Scientist: The target is ferredoxin from Alteromonadales, with this sequence: MPVVKLNRSGLQVSLANNCTLSELDNAEQSELMFGCRAAACGSCAIKVVDGLENLSPKKSSENHLLDMLCMNDDTHRLACQCKLFGDITIEALE

The starting minibinder is: SREKRRLAVELARLATEGDDELAERLVEILLRASIRFLRTFVRAFHTMRKNLKSEEEYKKAAKELHRNMLKNLVRRQGVKEEEVREFRKRIQ

Structure prediction before any mutation:
Amino acid sequence: MPVVKLNRSGLQVSLANNCTLSELDNAEQSELMFGCRAAACGSCAIKVVDGLENLSPKKSSENHLLDMLCMNDDTHRLACQCKLFGDITIEALE
Amino acid sequence: SREKRRLAVELARLATEGDDELAERLVEILLRASIRFLRTFVRAFHTMRKNLKSEEEYKKAAKELHRNMLKNLVRRQGVKEEEVREFRKRIQ
């Protein structure tokens, strides 16, 4: 099962392959804050420290919002829009 | 602090959509959350307003954002479920 590591806290959460990272909202110690869950609000924005290749590619609405937030490089994602296929290390944005 | 109260007032107004009486009650709960929480959700409401062009899309997304904000208040900010119950009823 893929493991998500939260880089700052060291928290590790095992999630199902092909699940959405929104499942991290069920981990009470997670520092991620999920809001609209529809690529509209940006509350779930993350930096991918390692394992970027293990996430589904960005779709148009995600790209649009990240561009608007000036986070359009490869390391920034909206967690609610990510499907997980392998181990990753991420940070919630402050 | 004054910054935290300003953010809490702003967030309450955004979440309750101009219902001033409800907003006043929500402020007291929001003041117990971290300043990071308040900044995140204030920014989220403003981002949504800029990002979504139709009022119908905004209203649907705002209901989800409000619902998840209350969920996070209970799960991560030390607020009790009974304290947010009236606000959940208003989201329907």

Colleague: All structures and effects here are computed predictions, and none has been confirmed by experiment.

Scientist: What does A61->L do, in the binder's fourth helix?

Colleague: Predicted affinity increases. The alanine only grazes target C36, whereas leucine packs against target A38. The longer nonpolar side chain probably fills space that a methyl group leaves empty. This design becomes the running best.

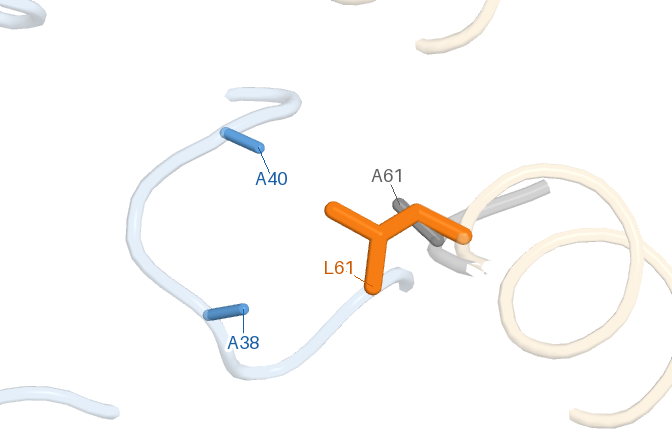
A61->L near target A38 and A40, with the old side chain in gray, the new one in orange and target residues in blue. Each close-up shows one of several predicted models, with close polar atoms joined by dashes; only those that persist from model to model count as bonds in the text.

Scientist: And R36->Y, in the third helix?

Colleague: The modelled interaction gets much weaker. Arginine hydrogen-bonds to the backbone of target E31 and rests against target M33. Tyrosine keeps M33 and adds packing on target E94, but loses the hydrogen bond. A rigid ring seems a poor substitute for arginine's long, flexible reach, so R36 stays.

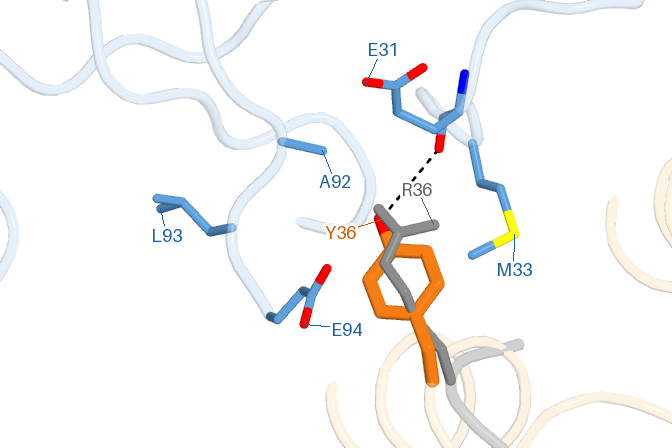
R36->Y with target E31, M33, A92, L93 and E94.

Scientist: What about tyrosine further along that helix, R43->Y?

Colleague: Predicted affinity is essentially unchanged. Arginine only brushes target C41 and E94 in this model, and tyrosine only brushes C41. Binder N51 gains a hydrogen bond to the backbone of target A40, with no evident benefit. The running best keeps R43.

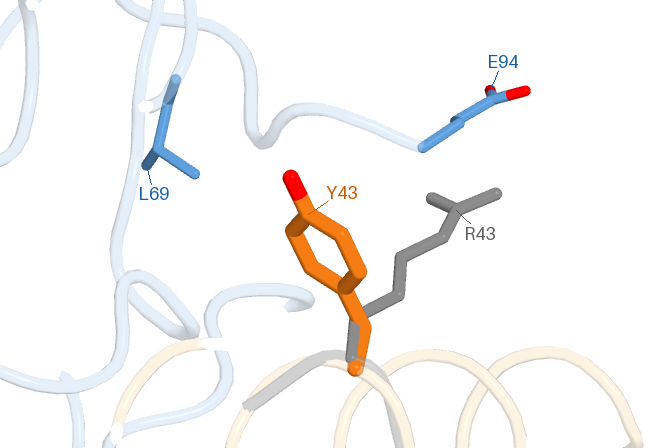
R43->Y with target L69 and E94.

Scientist: How does M48->Q fare, also in the third helix?

Colleague: It underperforms in silico. Both side chains lie against target A40 and C41, and binder R36 even gains a hydrogen bond to the backbone of target L93. Glutamine is close to methionine in size, so the likely cost is putting a polar amide on a largely nonpolar patch. M48 stays.

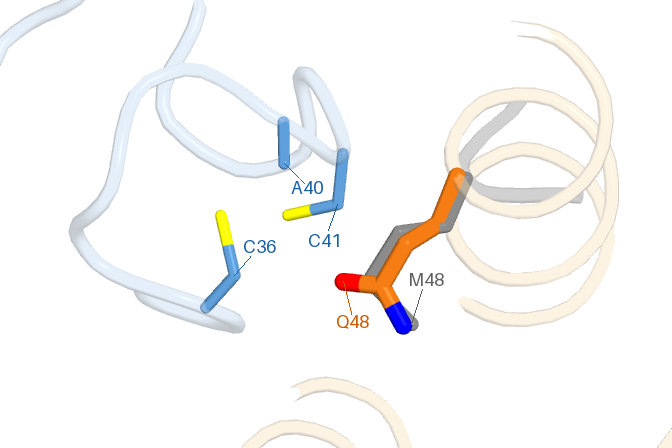
M48->Q with target C36, A40 and C41.

Scientist: What happens with K50->L, near the end of that helix?

Colleague: The modelled interaction holds about level. Lysine and leucine both pack against target M68, suggesting that the hydrocarbon part of lysine already does what leucine can. The bond from binder N51 to the target A40 backbone appears here too, but the mutation is not carried forward.

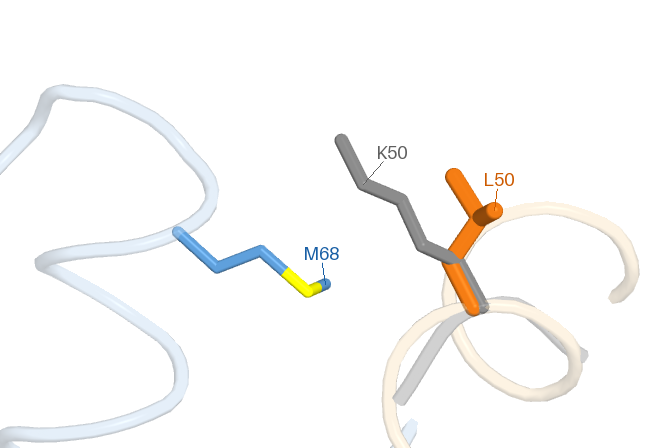
K50->L with target M68.

Scientist: And F37->Q, earlier in the same helix?

Colleague: It performs about as well as the running best in silico. Glutamine takes over the ring's contact with target M33. Elsewhere, binder R76 settles against target S30, while binder F41, K50 and L65 lose packing on target M33, M68 and C41, respectively. Position 37 apparently does not need a ring, though F37 is retained.

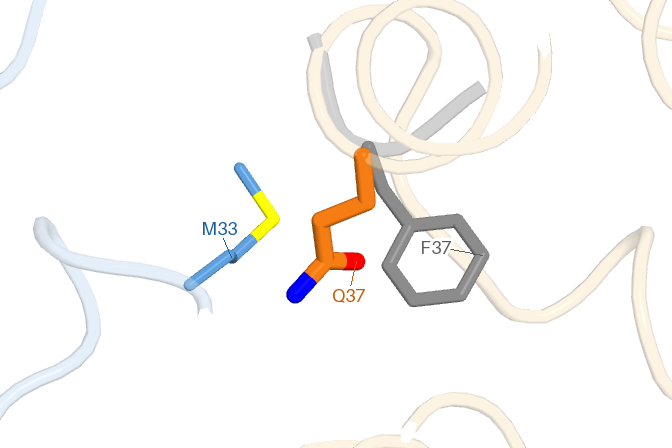
F37->Q with target M33.

Scientist: Back at position 36, what does R36->V do?

Colleague: Predicted affinity decreases, so the arginine remains. Valine cannot hydrogen-bond to the target E31 backbone and makes only glancing contact with target M33 and E94. Both replacements lose that bond, which suggests it matters. The contacts do not explain why tyrosine fares worse than valine.

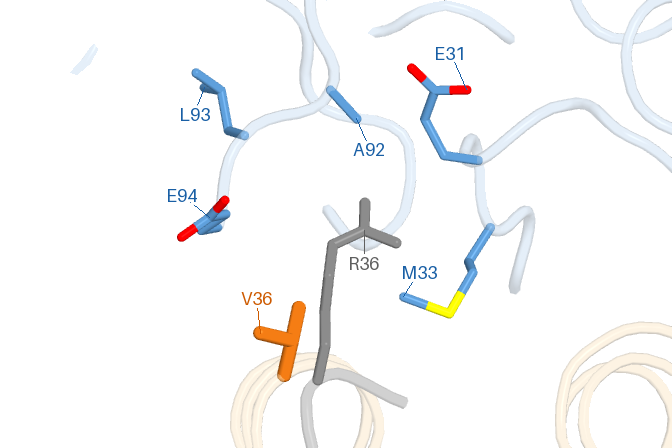
R36->V with target E31, M33, A92, L93 and E94.

Scientist: What about K71->R, in the fourth helix?

Colleague: That is expected to enhance affinity. Lysine forms a salt bridge with target D25. Arginine keeps it and adds hydrogen bonds to the D25 backbone and to target N26, probably because its broad guanidinium group can serve several partners at once. Either residue sits near the like charge of target R37, and binder E64 loses its contact with target C36. The mutation joins A61->L in the running best.

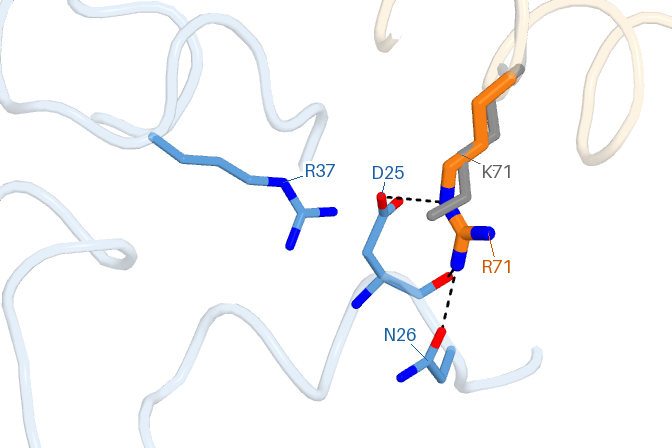
K71->R with target D25, N26 and R37.

Scientist: And L65->A, in the same helix?

Colleague: The modelled interaction gets stronger. Leucine packs on target G35 and C41, and alanine keeps only G35. Binder E64 regains target C36, while binder R75 loses a hydrogen bond to the target D25 backbone. These contacts do not clearly account for the gain, but a small side chain may let the helix sit more comfortably against the target loop. The running best now carries A61->L/L65->A/K71->R.

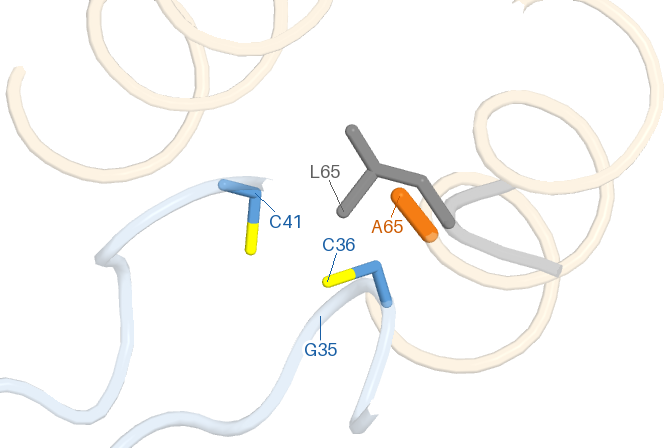
L65->A with target G35, C36 and C41.

Scientist: How does F41->D do, in the third helix?

Colleague: Predicted affinity drops sharply. Phenylalanine packs against target M33, while aspartate hardly reaches M33 or target S43. Binder R36 also loses M33, binder A65 loses target G35, and binder R43 loses a bond it now makes to the target E94 backbone. New hydrogen bonds from binder N51 and R75 do not compensate. A short, charged group probably suits this nonpolar spot poorly, and F41 stays.

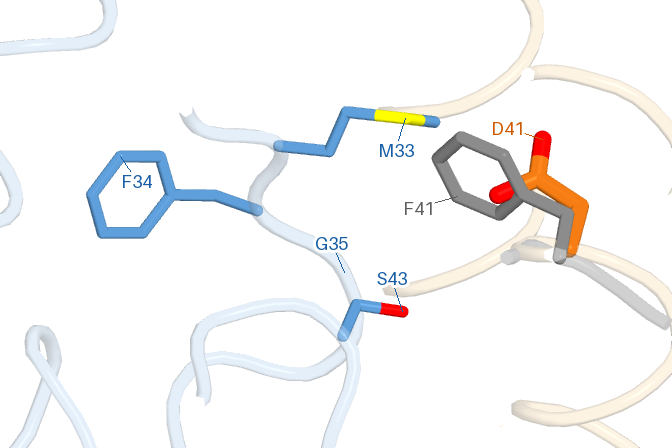
F41->D with target M33, F34, G35 and S43.

Scientist: What about R76->E, in the fourth helix?

Colleague: It is expected to reduce affinity. Arginine forms a salt bridge with target D25, hydrogen-bonds to the backbone at D25, A27 and Q29, and packs on Q29 and S30. Glutamate keeps only the S30 contact, and binder R75 shifts its backbone bond from target N26 to D25. A carboxylate cannot donate hydrogen bonds to backbone carbonyls and is likely repelled by D25, so R76 is kept.

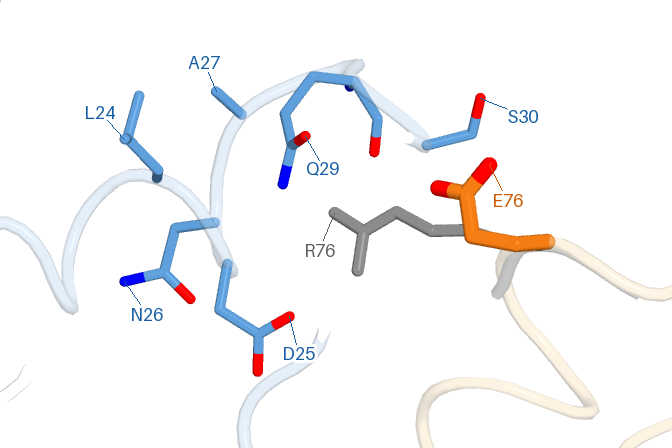
R76->E with target L24, D25, N26, A27, Q29 and S30.

Scientist: Returning to position 48, what does M48->F do?

Colleague: It underperforms badly in silico. The ring keeps methionine's contacts with target A40 and C41 and adds target C36. Binder R36, T47 and N51 gain contacts too, but binder L52 loses target A40, L61 loses target A38, and R76 loses its bond to the target Q29 backbone. The bulky ring may push its neighbors off the target. Methionine stays.

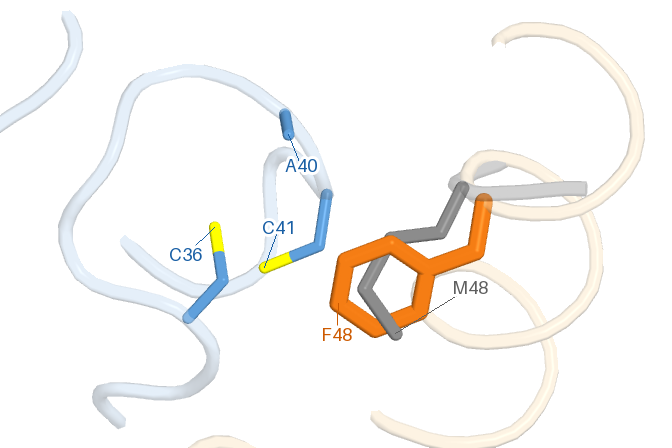
M48->F with target C36, A40 and C41.

Scientist: And M48->Q again, now alongside the mutations in the running best?

Colleague: Predicted affinity decreases here as well, and the mutation is dropped. Glutamine still occupies methionine's place against target A40 and C41, with no contact changes elsewhere. Seeing this in both backgrounds supports the idea that side-chain polarity is the problem.

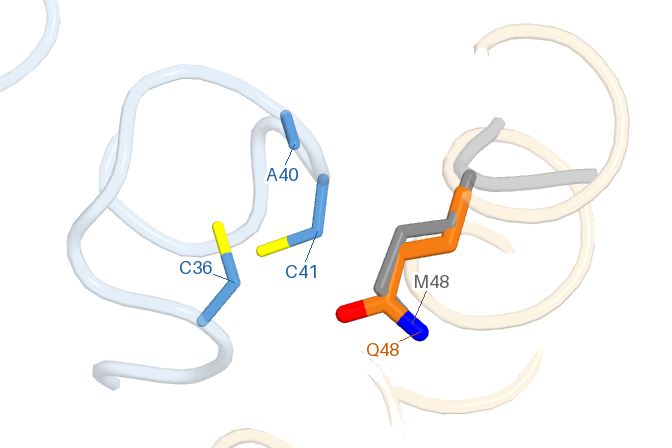
M48->Q with target C36, A40 and C41.

Scientist: What happens with A65->D?

Colleague: The modelled interaction gets weaker. Alanine touches only target G35, while aspartate also packs on target C36 and C41 and hydrogen-bonds to the C36 backbone. Binder R75 regains its bond to the target D25 backbone, but binder L61 loses target A38. Leucine and aspartate both reach C41 and both trail alanine, so space is probably tight, and burying a charge may add to the cost. A65 remains.

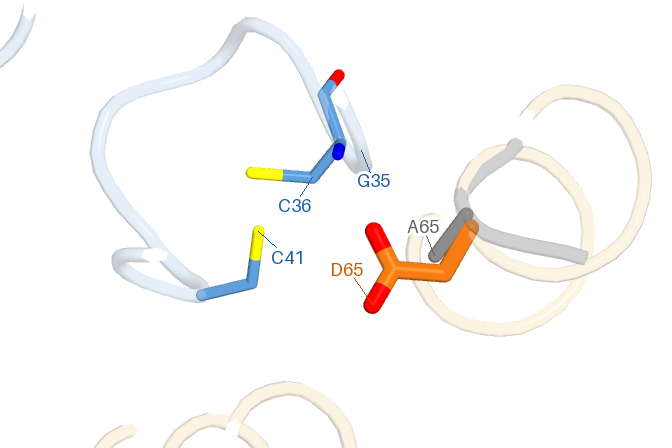
A65->D with target G35, C36 and C41.

Scientist: How about R71->I?

Colleague: That is expected to reduce affinity. Isoleucine makes no lasting contact with the target, giving up arginine's salt bridge and hydrogen bonds at target D25 and N26. Binder R76 also stops packing on target Q29 and S30, and binder R75 moves its bond from N26 to D25. Removing the like charge near target R37 evidently does not offset those losses, so R71 stays.

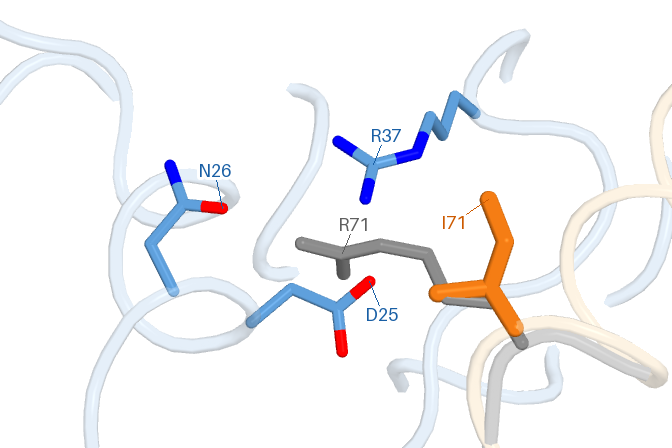
R71->I with target D25, N26 and R37.

Scientist: And T40->V, in the third helix?

Colleague: Predicted affinity stays about the same. Valine has nearly threonine's shape and packs on the same target residues, M33 and S43, although binder R36 loses its M33 contact. The hydroxyl seems dispensable, but the running best keeps T40.

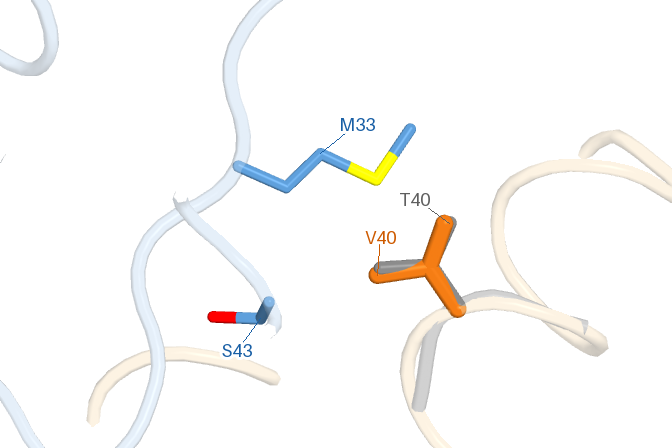
T40->V with target M33 and S43.

Scientist: What does M48->S do?

Colleague: The modelled interaction gets far weaker. Serine scarcely reaches target A40 and C41, where methionine packs. Binder T47 gains contact with target M68, but binder L61 again loses target A38. Being both short and polar, serine probably leaves the patch uncovered. M48 is kept.

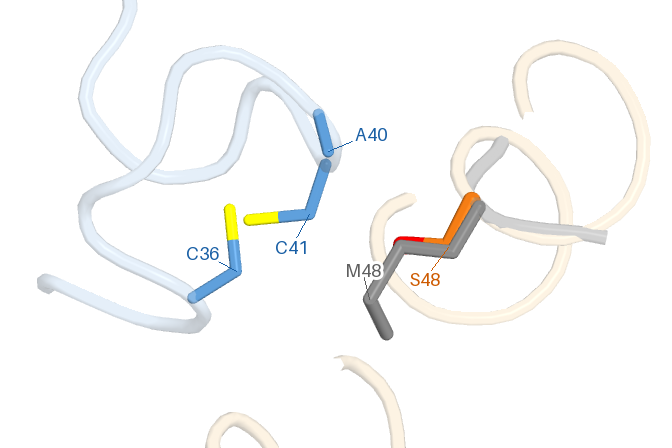
M48->S with target C36, A40 and C41.

Scientist: Which design is best overall?

Colleague: The one carrying A61->L/L65->A/K71->R. It far outperforms the starting design in silico, and its interface is predicted with confidence.

Its sequence is: SREKRRLAVELARLATEGDDELAERLVEILLRASIRFLRTFVRAFHTMRKNLKSEEEYKKLAKEAHRNMLRNLVRRQGVKEEEVREFRKRIQ

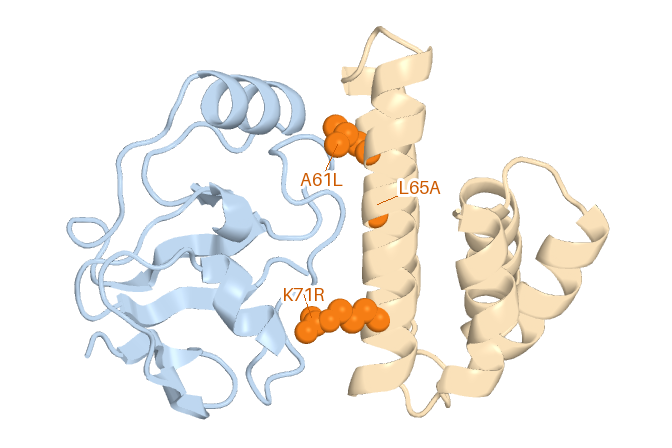
The whole final complex, with the target in pale blue, the binder in pale orange and side chains that differ from the start as orange spheres.

Scientist: So what does this target want from a binder?

Colleague: Along the target loop from M33 to C41, the predictions favor nonpolar side chains of well-matched size. That means binder F41 on target M33, a flexible methionine at 48 on target A40 and C41, leucine at 61 reaching target A38, and a small alanine at 65 against target G35.

Around that patch they favor arginines. Binder R71 and R76 pair with target D25 and hydrogen-bond to the surrounding backbone, while binder R36 reaches the backbone of target E31. Binder positions 37, 40, 43 and 50 tolerate the substitutions tried.

The predictions argue against acidic residues at binder positions 41, 65 and 76, a polar or bulky aromatic residue at 48, and trading the arginines at 36 and 71 for hydrophobic side chains. Extra contacts alone are a poor guide, since at 48 and 65 the side chains that touch more of the target have lower predicted affinity.